# A helical minibinder at the surface of ureidoglycolate hydrolase

The starting design is a helical minibinder of 74 residues, set against a patch formed mostly by strands and loops of ureidoglycolate hydrolase from a Rhodospirillaceae bacterium. Every structure and outcome here is a prediction, not an experimental finding.

Target sequence: MAHPLYNSVMETITARAINADFFAPYGQLLDVPEKPGRYDFQAELFNGRADAKPNLLLVRANAQSLPLDMKLMECHPKSSQAFFPLDVQRYLVLVCPKTADGEPDTARLDAFIVGGAQGINYNPGTWHHPLTVLEGVGRFAALVWENHSAADTVWYKLAAEQRVRIEA

Starting design: MEFLEQYADDPETRQSALVIEAVFDDELLERVRRAYGEGKSEEILEILQEASNGFMSSSQIRLFRRFLIRVFSA

Modelled complex:
Amino acid sequence: MAHPLYNSVMETITARAINADFFAPYGQLLDVPEKPGRYDFQAELFNGRADAKPNLLLVRANAQSLPLDMKLMECHPKSSQAFFPLDVQRYLVLVCPKTADGEPDTARLDAFIVGGAQGINYNPGTWHHPLTVLEGVGRFAALVWENHSAADTVWYKLAAEQRVRIEA
Amino acid sequence: MEFLEQYADDPETRQSALVIEAVFDDELLERVRRAYGEGKSEEILEILQEASNGFMSSSQIRLFRRFLIRVFSA
């Protein structure tokens, strides 16, 4: 028997401002505090493969409109992945925990709006959707360990009942 | 894009089919088909890179091109 009340309608969530405590299960905010100083994140950077090398890459991305219908997630099982905004107003970060089987648990999806002064670092294996720029053109540097094999990224296509709509 | 699945006979091609189905619409795939028919293999990479909006690696884009060439050449 179908579930006519909730499984026939895509779940909708409202994105909220990021903070470090809410993001902690997924990784770290890369934020430059107001006080002068050096802030080290090397303990959070991870490479799990002897033949992978650090890739410091640049991204240019056009804005996409909300609402967003999320259909796909990805993870990098053997690497952390950091994003450093170079020039962006706001961007959307979509992350979720794993099910018992290691798949994305989109019923517990978190949707964060991040300002252009804050970067993020995903822990290895964190299920996420590609970043979504919310205004204009976004520019980022990113750091991820890759060996350029198909094993760099695991993709997961969401079944219809797993899909989520994200609003501002 | 149900027909992509018939060409997805190993883990790598299954991943390519899944992503292409979720990300790329029929208009974009038709642009790729035309570039393929004209022998413009590098143009295929440019189309796929643009459609990825910068968030897919060059190695992923090359895998997508290889998979789509297999599909269109059948």
């Amino acid at each position: 028997m179908a579930h006519p009340l909730y499984n026939s309608v895509m779940e909708t969530i409202t994105a909220r401002a990021i903070n470090a405590d809410f993001f902690a299960p997924y990784g770290q905010l890369l934020d430059v505090p107001e006080k002068p100083g050096r802030y080290d994140f090397q303990a959070e950077l991870f490479n799990g493969r002897a033949d992978a090398k650090p890739n410091l890459l640049l991204v240019r991305a056009n804005a996409q409109s909300l609402p967003l219908d999320m259909k796909l997630m990805e993870c990098h099982p053997k690497s952390s992945q950091a994003f450093f905004p170079l020039d962006v107003q706001r961007y959307l970060v979509l992350v979720c925990p794993k099910t018992a089987d290691g798949e994305p648990d989109t019923a517990r999806l978190d949707a964060f709006i991040v300002g252009g002064a804050q970067g993020i670092n995903y822990n290895p294996g964190t299920w996420h959707h590609p970043l979504t720029v919310l205004e204009g053109v976004g520019r980022f540097a990113a750091l991820v360990w890759e060996n350029h094999s198909a094993a760099d990224t695991v993709w997961y296509k969401l079944a219809a009942e797993q899909r989520v709509r994200i609003e501002a | 894009m149900e027909f992509l699945e018939q060409y997805a006979d190993d883990p790598e091609t299954r991943q390519s089919a899944l992503v292409i189905e979720a990300v790329f619409d029929d208009e974009l795939l038709e642009r790729v088909r035309r570039a393929y028919g004209e022998g413009k293999s590098e143009e295929i990479l440019e189309i796929l890179q643009e459609a990825s909006n910068g968030f897919m690696s060059s190695s992923q884009i090359r895998l997508f091109r290889r998979f789509l060439i297999r599909v269109f050449s059948a």

The binder's second helix lies along the target's Leu72, Trp155 and Lys157. A binder loop brings Asn53 to the backbone of target Asn62, Phe55 into a hydrophobic cluster, and Met56 against target Trp155. From the fifth helix, Ser59 reaches target His148. Each round alters the best design so far, called the reference.

## Round 1

The binder receives proline in place of Leu18, glutamine in place of Asn53 and glycine in place of Leu63. Leu18 rests on target Lys157, Asn53 touches target Ala61 and hydrogen-bonds to the Asn62 backbone, and Leu63 has no lasting contact.

Against the reference, the predicted outcome is a large loss. The variant finds no reliable pose, possibly because proline and glycine both destabilize helices.

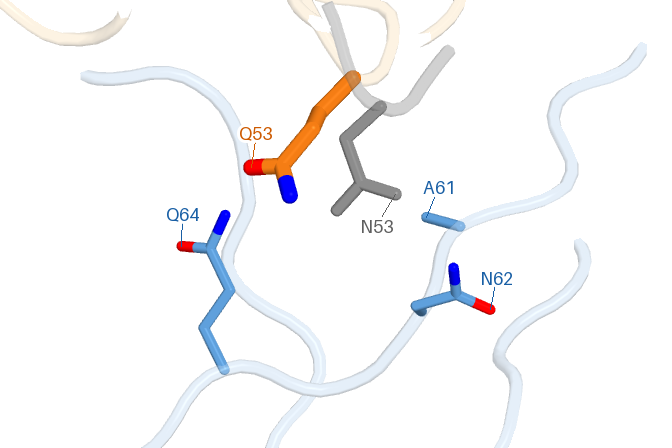
Glutamine in place of Asn53, overlaid on the earlier pose, with the old side chain gray, the new one orange, and target Ala61, Asn62 and Gln64 blue. Throughout, dashed lines are the polar contacts of just the one model drawn; the text follows the consensus of the predictions, so the two can differ.

## Round 2

Glutamate goes in place of Gln15, valine in place of Ala22 and leucine in place of Phe55. Gln15 touches target Trp155 and hydrogen-bonds to its backbone, Ala22 meets target Leu72, and Phe55 nestles among target Val59, Ala61, Phe83, Pro130 and Leu131.

The target is expected to find this binder a looser partner. Glu15 preserves the old contacts, Val22 shifts to target Lys157, and Leu55 retains only target Pro130. Thinner hydrophobic packing across both sites may be responsible.

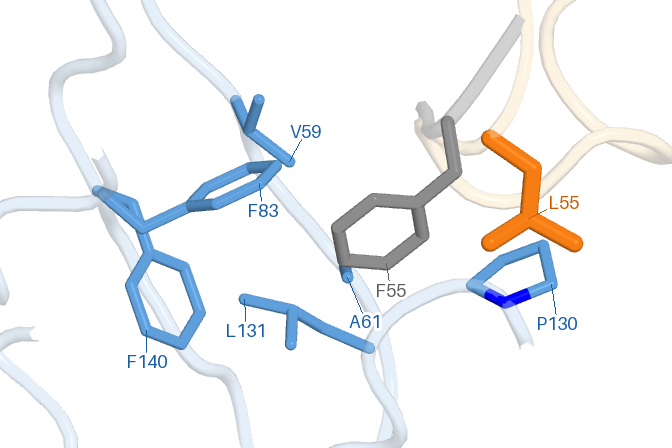
Leucine in place of Phe55, with target Val59, Phe83 and Pro130.

## Round 3

This round puts phenylalanine in place of Leu18, glutamine in place of Gly54 and glycine in place of Phe55. Leu18 leans on target Lys157, Gly54 grazes target Val59 and Arg60, and Phe55 occupies the hydrophobic cluster.

With these substitutions, predicted binding weakens sharply, and no dependable pose emerges. Removing the ring while moving the loop's glycine plausibly changes both packing and backbone shape.

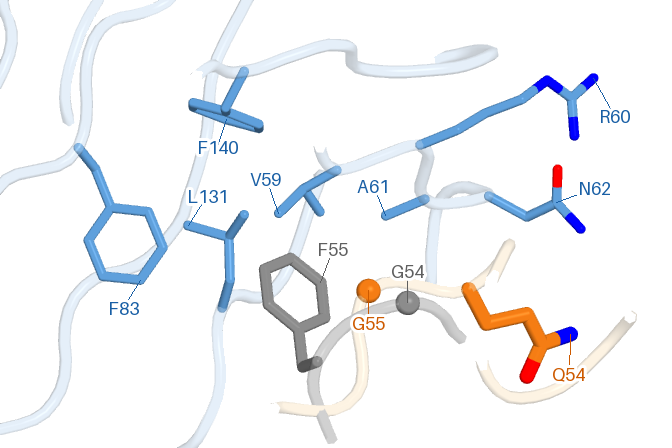
Glycine in place of Phe55 and glutamine in place of Gly54, with target Val59, Arg60 and Phe83.

## Round 4

The variant has leucine in place of Glu12, aspartate in place of Glu21 and methionine in place of Phe55. Glu12 touches target Ala150, Glu21 forms a salt bridge with target Lys157, and Phe55 sits in the cluster.

The computed change in binding is essentially none, and the reference stays. Leu12 and Asp21 keep their predecessors' contacts, while Met55 reaches only target Pro130. The contacts do not explain why this costs so little.

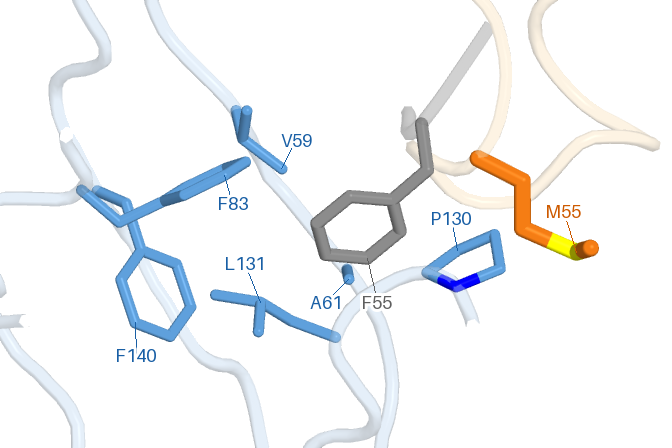
Methionine in place of Phe55, with target Phe83, Pro130 and Leu131.

## Round 5

Alanine stands in place of Tyr36, alanine in place of Met56 and histidine in place of Gln60. Tyr36 has no steady partner on the target, whose Trp155 is pressed by Met56 and brushed by Gln60.

The modelled outcome is a large loss relative to the reference, with no trustworthy pose. Alanine may leave the target's indole poorly covered, or losing Tyr36 may loosen the binder's fold.

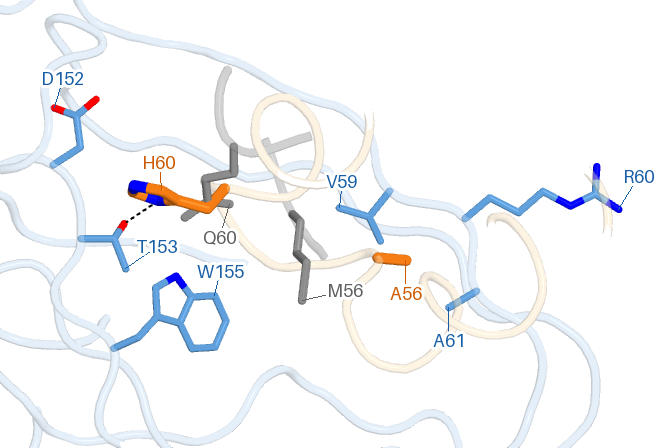
Histidine in place of Gln60 and alanine in place of Met56, with target Thr153 and Trp155.

## Round 6

The binder loop takes glutamine in place of Asn53, isoleucine in place of Phe55 and glycine in place of Met56. The original residues engage the target's Asn62 backbone, hydrophobic cluster and Trp155, respectively.

So altered, the binder is predicted to be a far looser partner. Its placement becomes uncertain, probably because the loop's main contacts are all disturbed at once.

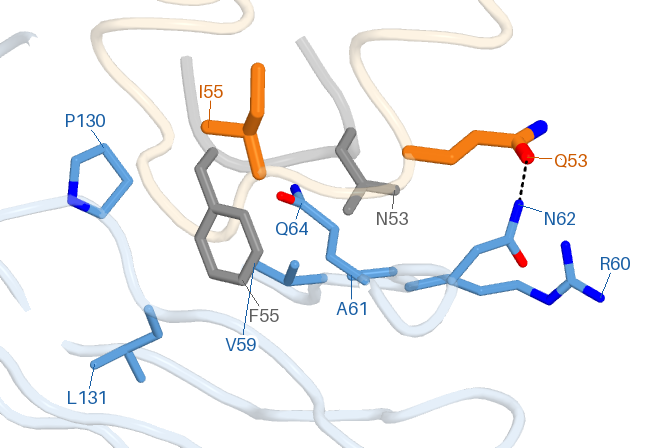
Isoleucine in place of Phe55 and glutamine in place of Asn53, with target Ala61, Asn62 and Pro130.

## Round 7

The substitutions are proline in place of Val19, glutamate in place of Gln60 and arginine in place of Leu63. Val19 spans target Leu72 and Trp155, Gln60 skims that tryptophan, and Leu63 makes no regular contact.

With this set, modelled binding weakens. Glu60 hydrogen-bonds to target Trp155 and Arg63 to the backbone of target His148. However, Pro19 and Ala22 lose target Leu72, Phe55 loses target Phe83, and Met56 leaves the tryptophan. Proline may distort the second helix at a cost the new bonds cannot repay.

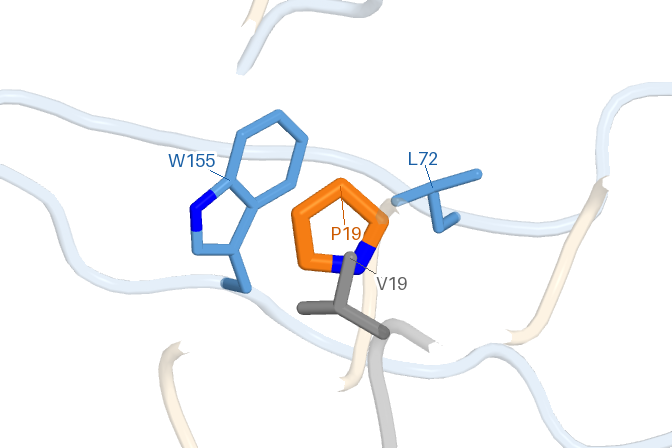
Proline in place of Val19, with target Leu72 and Trp155.

## Round 8

Arginine is tried in place of Glu12, leucine in place of Asn53 and leucine in place of Gln60. Glu12 meets target Ala150, Asn53 bonds to target Asn62, and Gln60 lightly touches target Trp155.

The predicted change in binding is a large decrease, without a credible pose. A leucine side chain cannot hydrogen-bond, so losing the amide of Asn53 is one plausible cause.

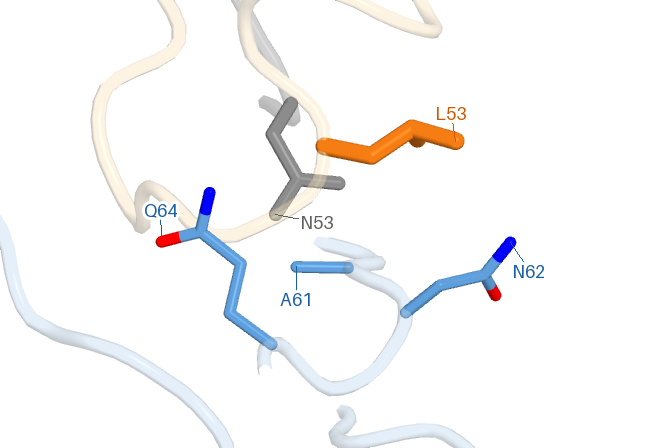
Leucine in place of Asn53, with target Ala61, Asn62 and Gln64.

## Round 9

Tryptophan goes in place of each of Val19, Ala22 and Met56, binder residues that together cover target Leu72 and Trp155.

Beside the reference, the computed outcome is a large loss. Trp19 and Trp56 touch target Trp155, though Trp19 gives up target Leu72, and Trp22 meets target Leu72 and His129. Since most contacts survive, the difficulty may be that so much bulk prevents close seating.

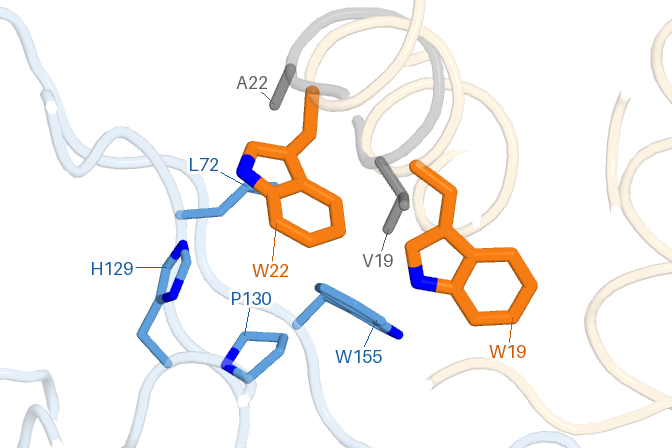
Tryptophan in place of Ala22 and Val19, with target Leu72, His129 and Trp155.

## Round 10

The binder carries valine in place of Leu18, phenylalanine in place of Asn53 and leucine in place of Met56. On the target, the first of these normally touches Lys157, the second Ala61 and Asn62, and the third Trp155.

The target is expected to find this a much looser partner, and no pose is convincing. As in round 8, a hydrophobic side chain may be a poor exchange for the amide of Asn53.

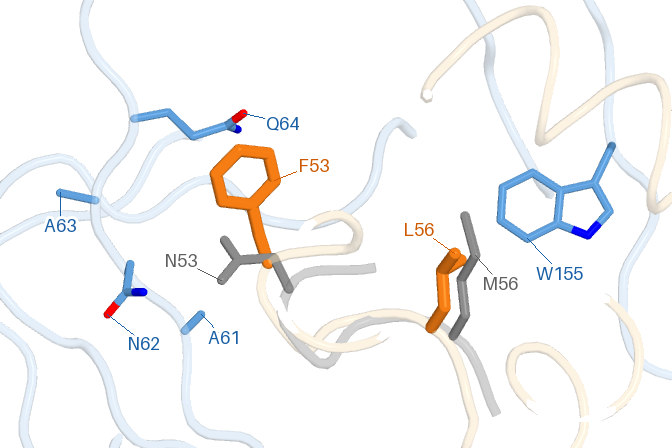
Phenylalanine in place of Asn53 and leucine in place of Met56, with target Ala61, Asn62 and Trp155.

## Round 11

This round brings alanine in place of Leu18, valine in place of Ser59 and glutamate in place of Ile69. Leu18 contacts target Lys157, Ser59 contacts target His148, and Ile69 has no consistent partner.

With these substitutions, predicted binding improves, and all three enter the reference. Ala18 still meets the lysine, while the binder's Val59 covers target Ser149 as well as His148. Glu69 stays off the interface. Valine's branched surface may fit this target loop better, though its contribution is not isolated.

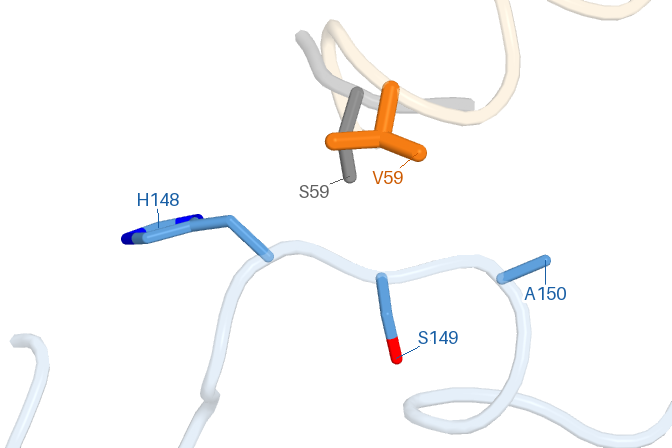
Valine in place of Ser59, with target His148, Ser149 and Ala150.

## Round 12

Methionine goes in place of Gln15, methionine in place of Ala22 and tryptophan in place of Phe55. The outgoing residues lie against the target's Trp155, Leu72 and hydrophobic cluster, respectively.

The modelled change in binding is a decrease. Met15 adds target Tyr156 and Met22 adds target Lys71, but Trp55 touches only target His129 and Pro130. The indole seems too large to sit where the phenyl ring does.

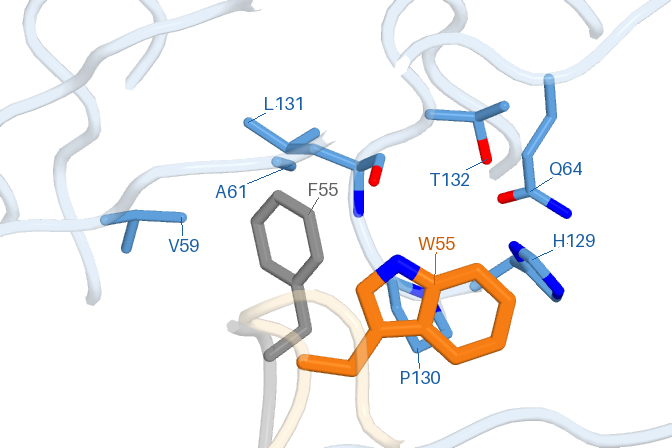
Tryptophan in place of Phe55, with target His129, Pro130 and Leu131.

## Round 13

The binder has threonine in place of Asn53, methionine in place of Phe55 and histidine in place of its Val59. Asn53 bonds to target Asn62, Phe55 fills the cluster, and the valine lies on target His148 and Ser149.

The predicted outcome against the reference is a large loss, leaving the pose unresolved. Met55 is tolerated in round 4, which casts suspicion on Thr53, His59 or the combination.

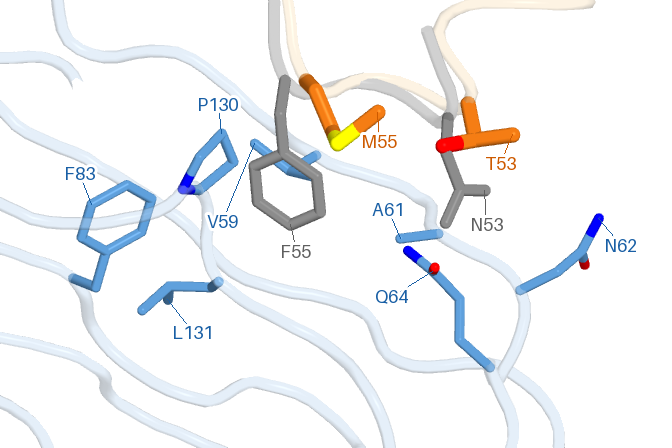
Methionine in place of Phe55 and threonine in place of Asn53, with target Asn62, Phe83 and Pro130.

## Round 14

Tyrosine appears in place of Val19, glutamine in place of Asn53 and valine in place of Phe55. Val19 bridges target Leu72 and Trp155, Asn53 engages target Ala61 and Asn62, and Phe55 occupies the cluster.

Built this way, the binder is computed to be a far looser partner. Tyr19 keeps the valine's neighbors, and Gln53 keeps the backbone bond but loses target Ala61. Val55 merely grazes target Leu131, and Ala18 parts from target Lys157. The nearly vacant cluster is a likely contributor.

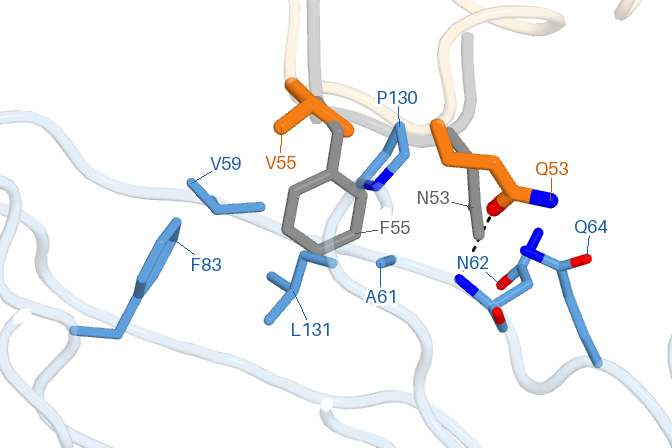
Valine in place of Phe55 and glutamine in place of Asn53, with target Ala61, Asn62 and Leu131.

## Round 15

The substitutions are valine in place of Met1, proline in place of Ser58 and histidine in place of Gln60. Only Gln60 steadily contacts the target, touching and hydrogen-bonding to its Trp155 in the current reference.

With this set, modelled binding improves, and the variant becomes the reference. His60 keeps both interactions, lies against target Ala150 and Thr153, and hydrogen-bonds to the Ala150 backbone. A flat, polar ring appears to suit this niche. Val1 and Pro58 make no lasting contact but may help indirectly. The loss in round 5, which also includes His60, therefore more likely stems from its alanines.

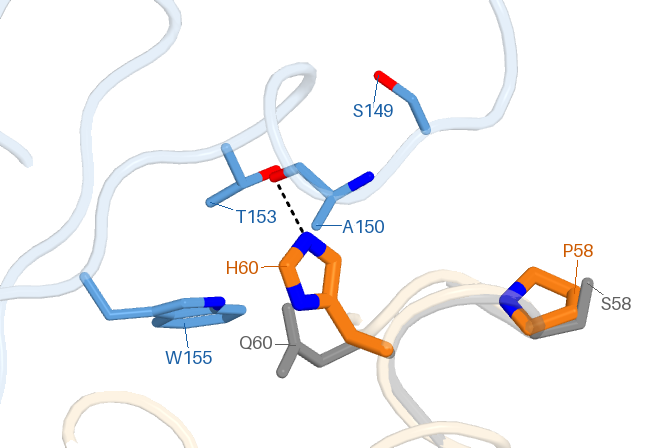
Histidine in place of Gln60 and proline in place of Ser58, with target Ala150, Thr153 and Trp155.

## Round 16

Aspartate goes in place of both Glu12 and Glu21, and valine in place of Ala18. Glu12 skims target Ala150, while Ala18 touches target Lys157 and Glu21 pairs with its charge.

The expected change in binding is a decrease. These contacts all persist, although Ala22 loses a contact with target Lys71. Asp21 is tolerated in round 4, but three residues less suited to a helix may together unsettle this one.

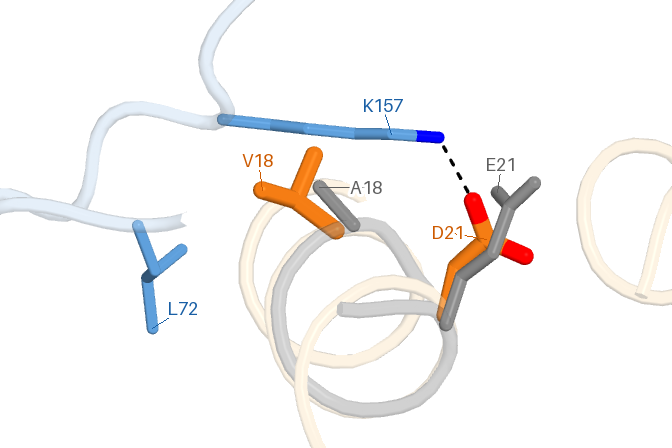
Valine in place of Ala18 and aspartate in place of Glu21, with target Leu72 and Lys157.

## Round 17

The binder takes arginine in place of Gln15, isoleucine in place of Glu21 and asparagine in place of Phe55. Gln15 rests on target Trp155, Glu21 pairs with target Lys157, and Phe55 sits in the cluster.

Compared with the reference, the predicted outcome is a large loss. Arg15 stays on the tryptophan, and the binder's Glu5 takes over the salt bridge that Ile21 cannot make. Asn55 retains only target Pro130, while Val19 and Ala22 lose target Leu72 and Lys71, respectively. A small polar amide probably serves the hydrophobic cluster poorly.

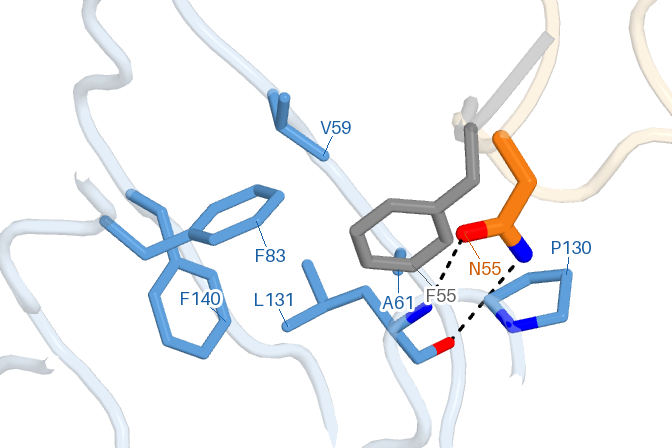
Asparagine in place of Phe55, with target Val59, Phe83 and Pro130.

## Round 18

Alanine stands in place of Glu5, isoleucine in place of Val23 and arginine in place of Gln49. Val23 brushes target Leu72, and the others have no regular contact.

The target is predicted to find this binder a tighter partner, and all three substitutions are kept. Ile23 still only brushes the leucine, and Ala5 and Arg49 gain no steady partner. The contacts leave the gain unexplained, though helix stability or overall charge could contribute.

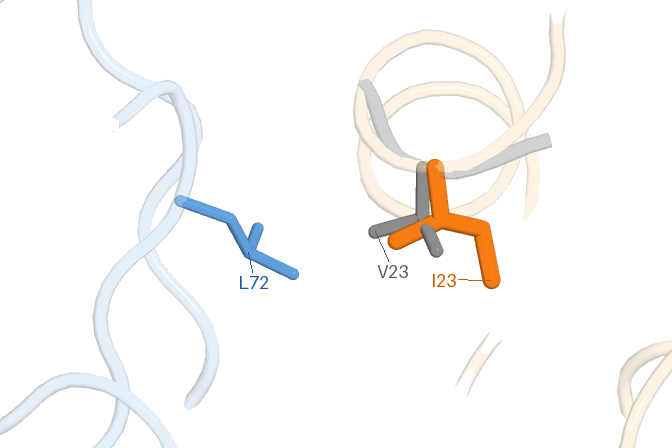
Isoleucine in place of Val23, with target Leu72.

## The resulting design and the target's preferences

The best design is that of round 18, which also carries the substitutions of rounds 11 and 15. Its predicted binding is far better than that of the start, and its interface is modelled with confidence.

Final design: VEFLAQYADDPETRQSAAVIEAIFDDELLERVRRAYGEGKSEEILEILREASNGFMSPVHIRLFRRFLERVFSA

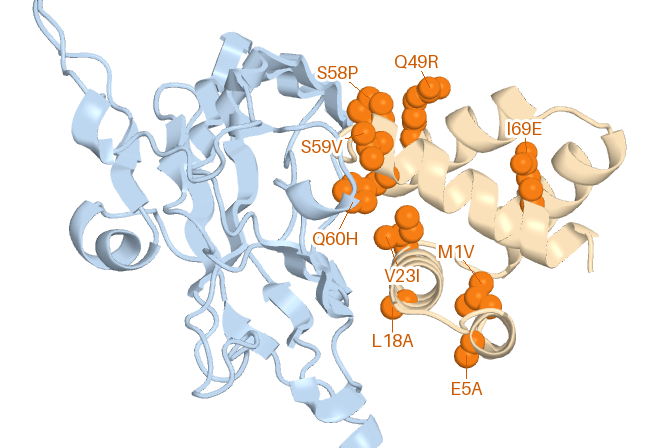
The final complex, with the target pale blue, the binder pale orange, and side chains that differ from the start as orange spheres.

The predictions favor a binder loop with phenylalanine at position 55 for the hydrophobic cluster, asparagine at 53 for the backbone of target Asn62, and methionine at 56 against target Trp155. Every variant that alters Asn53 or Met56 fares far worse, although no substitution is tested alone.

On the second helix, they favor compact nonpolar residues at 18, 19 and 22 facing target Leu72, Trp155 and Lys157, with Gln15 on the tryptophan and an acid at 21 for the lysine. On the fifth, they favor valine at 59 beside target His148 and Ser149, and histidine at 60 to combine packing with hydrogen bonds.

The same predictions argue against proline within the second helix, several tryptophans crowded into the interface, and small, polar or oversized residues at binder position 55, where only methionine ever appears without an overall loss.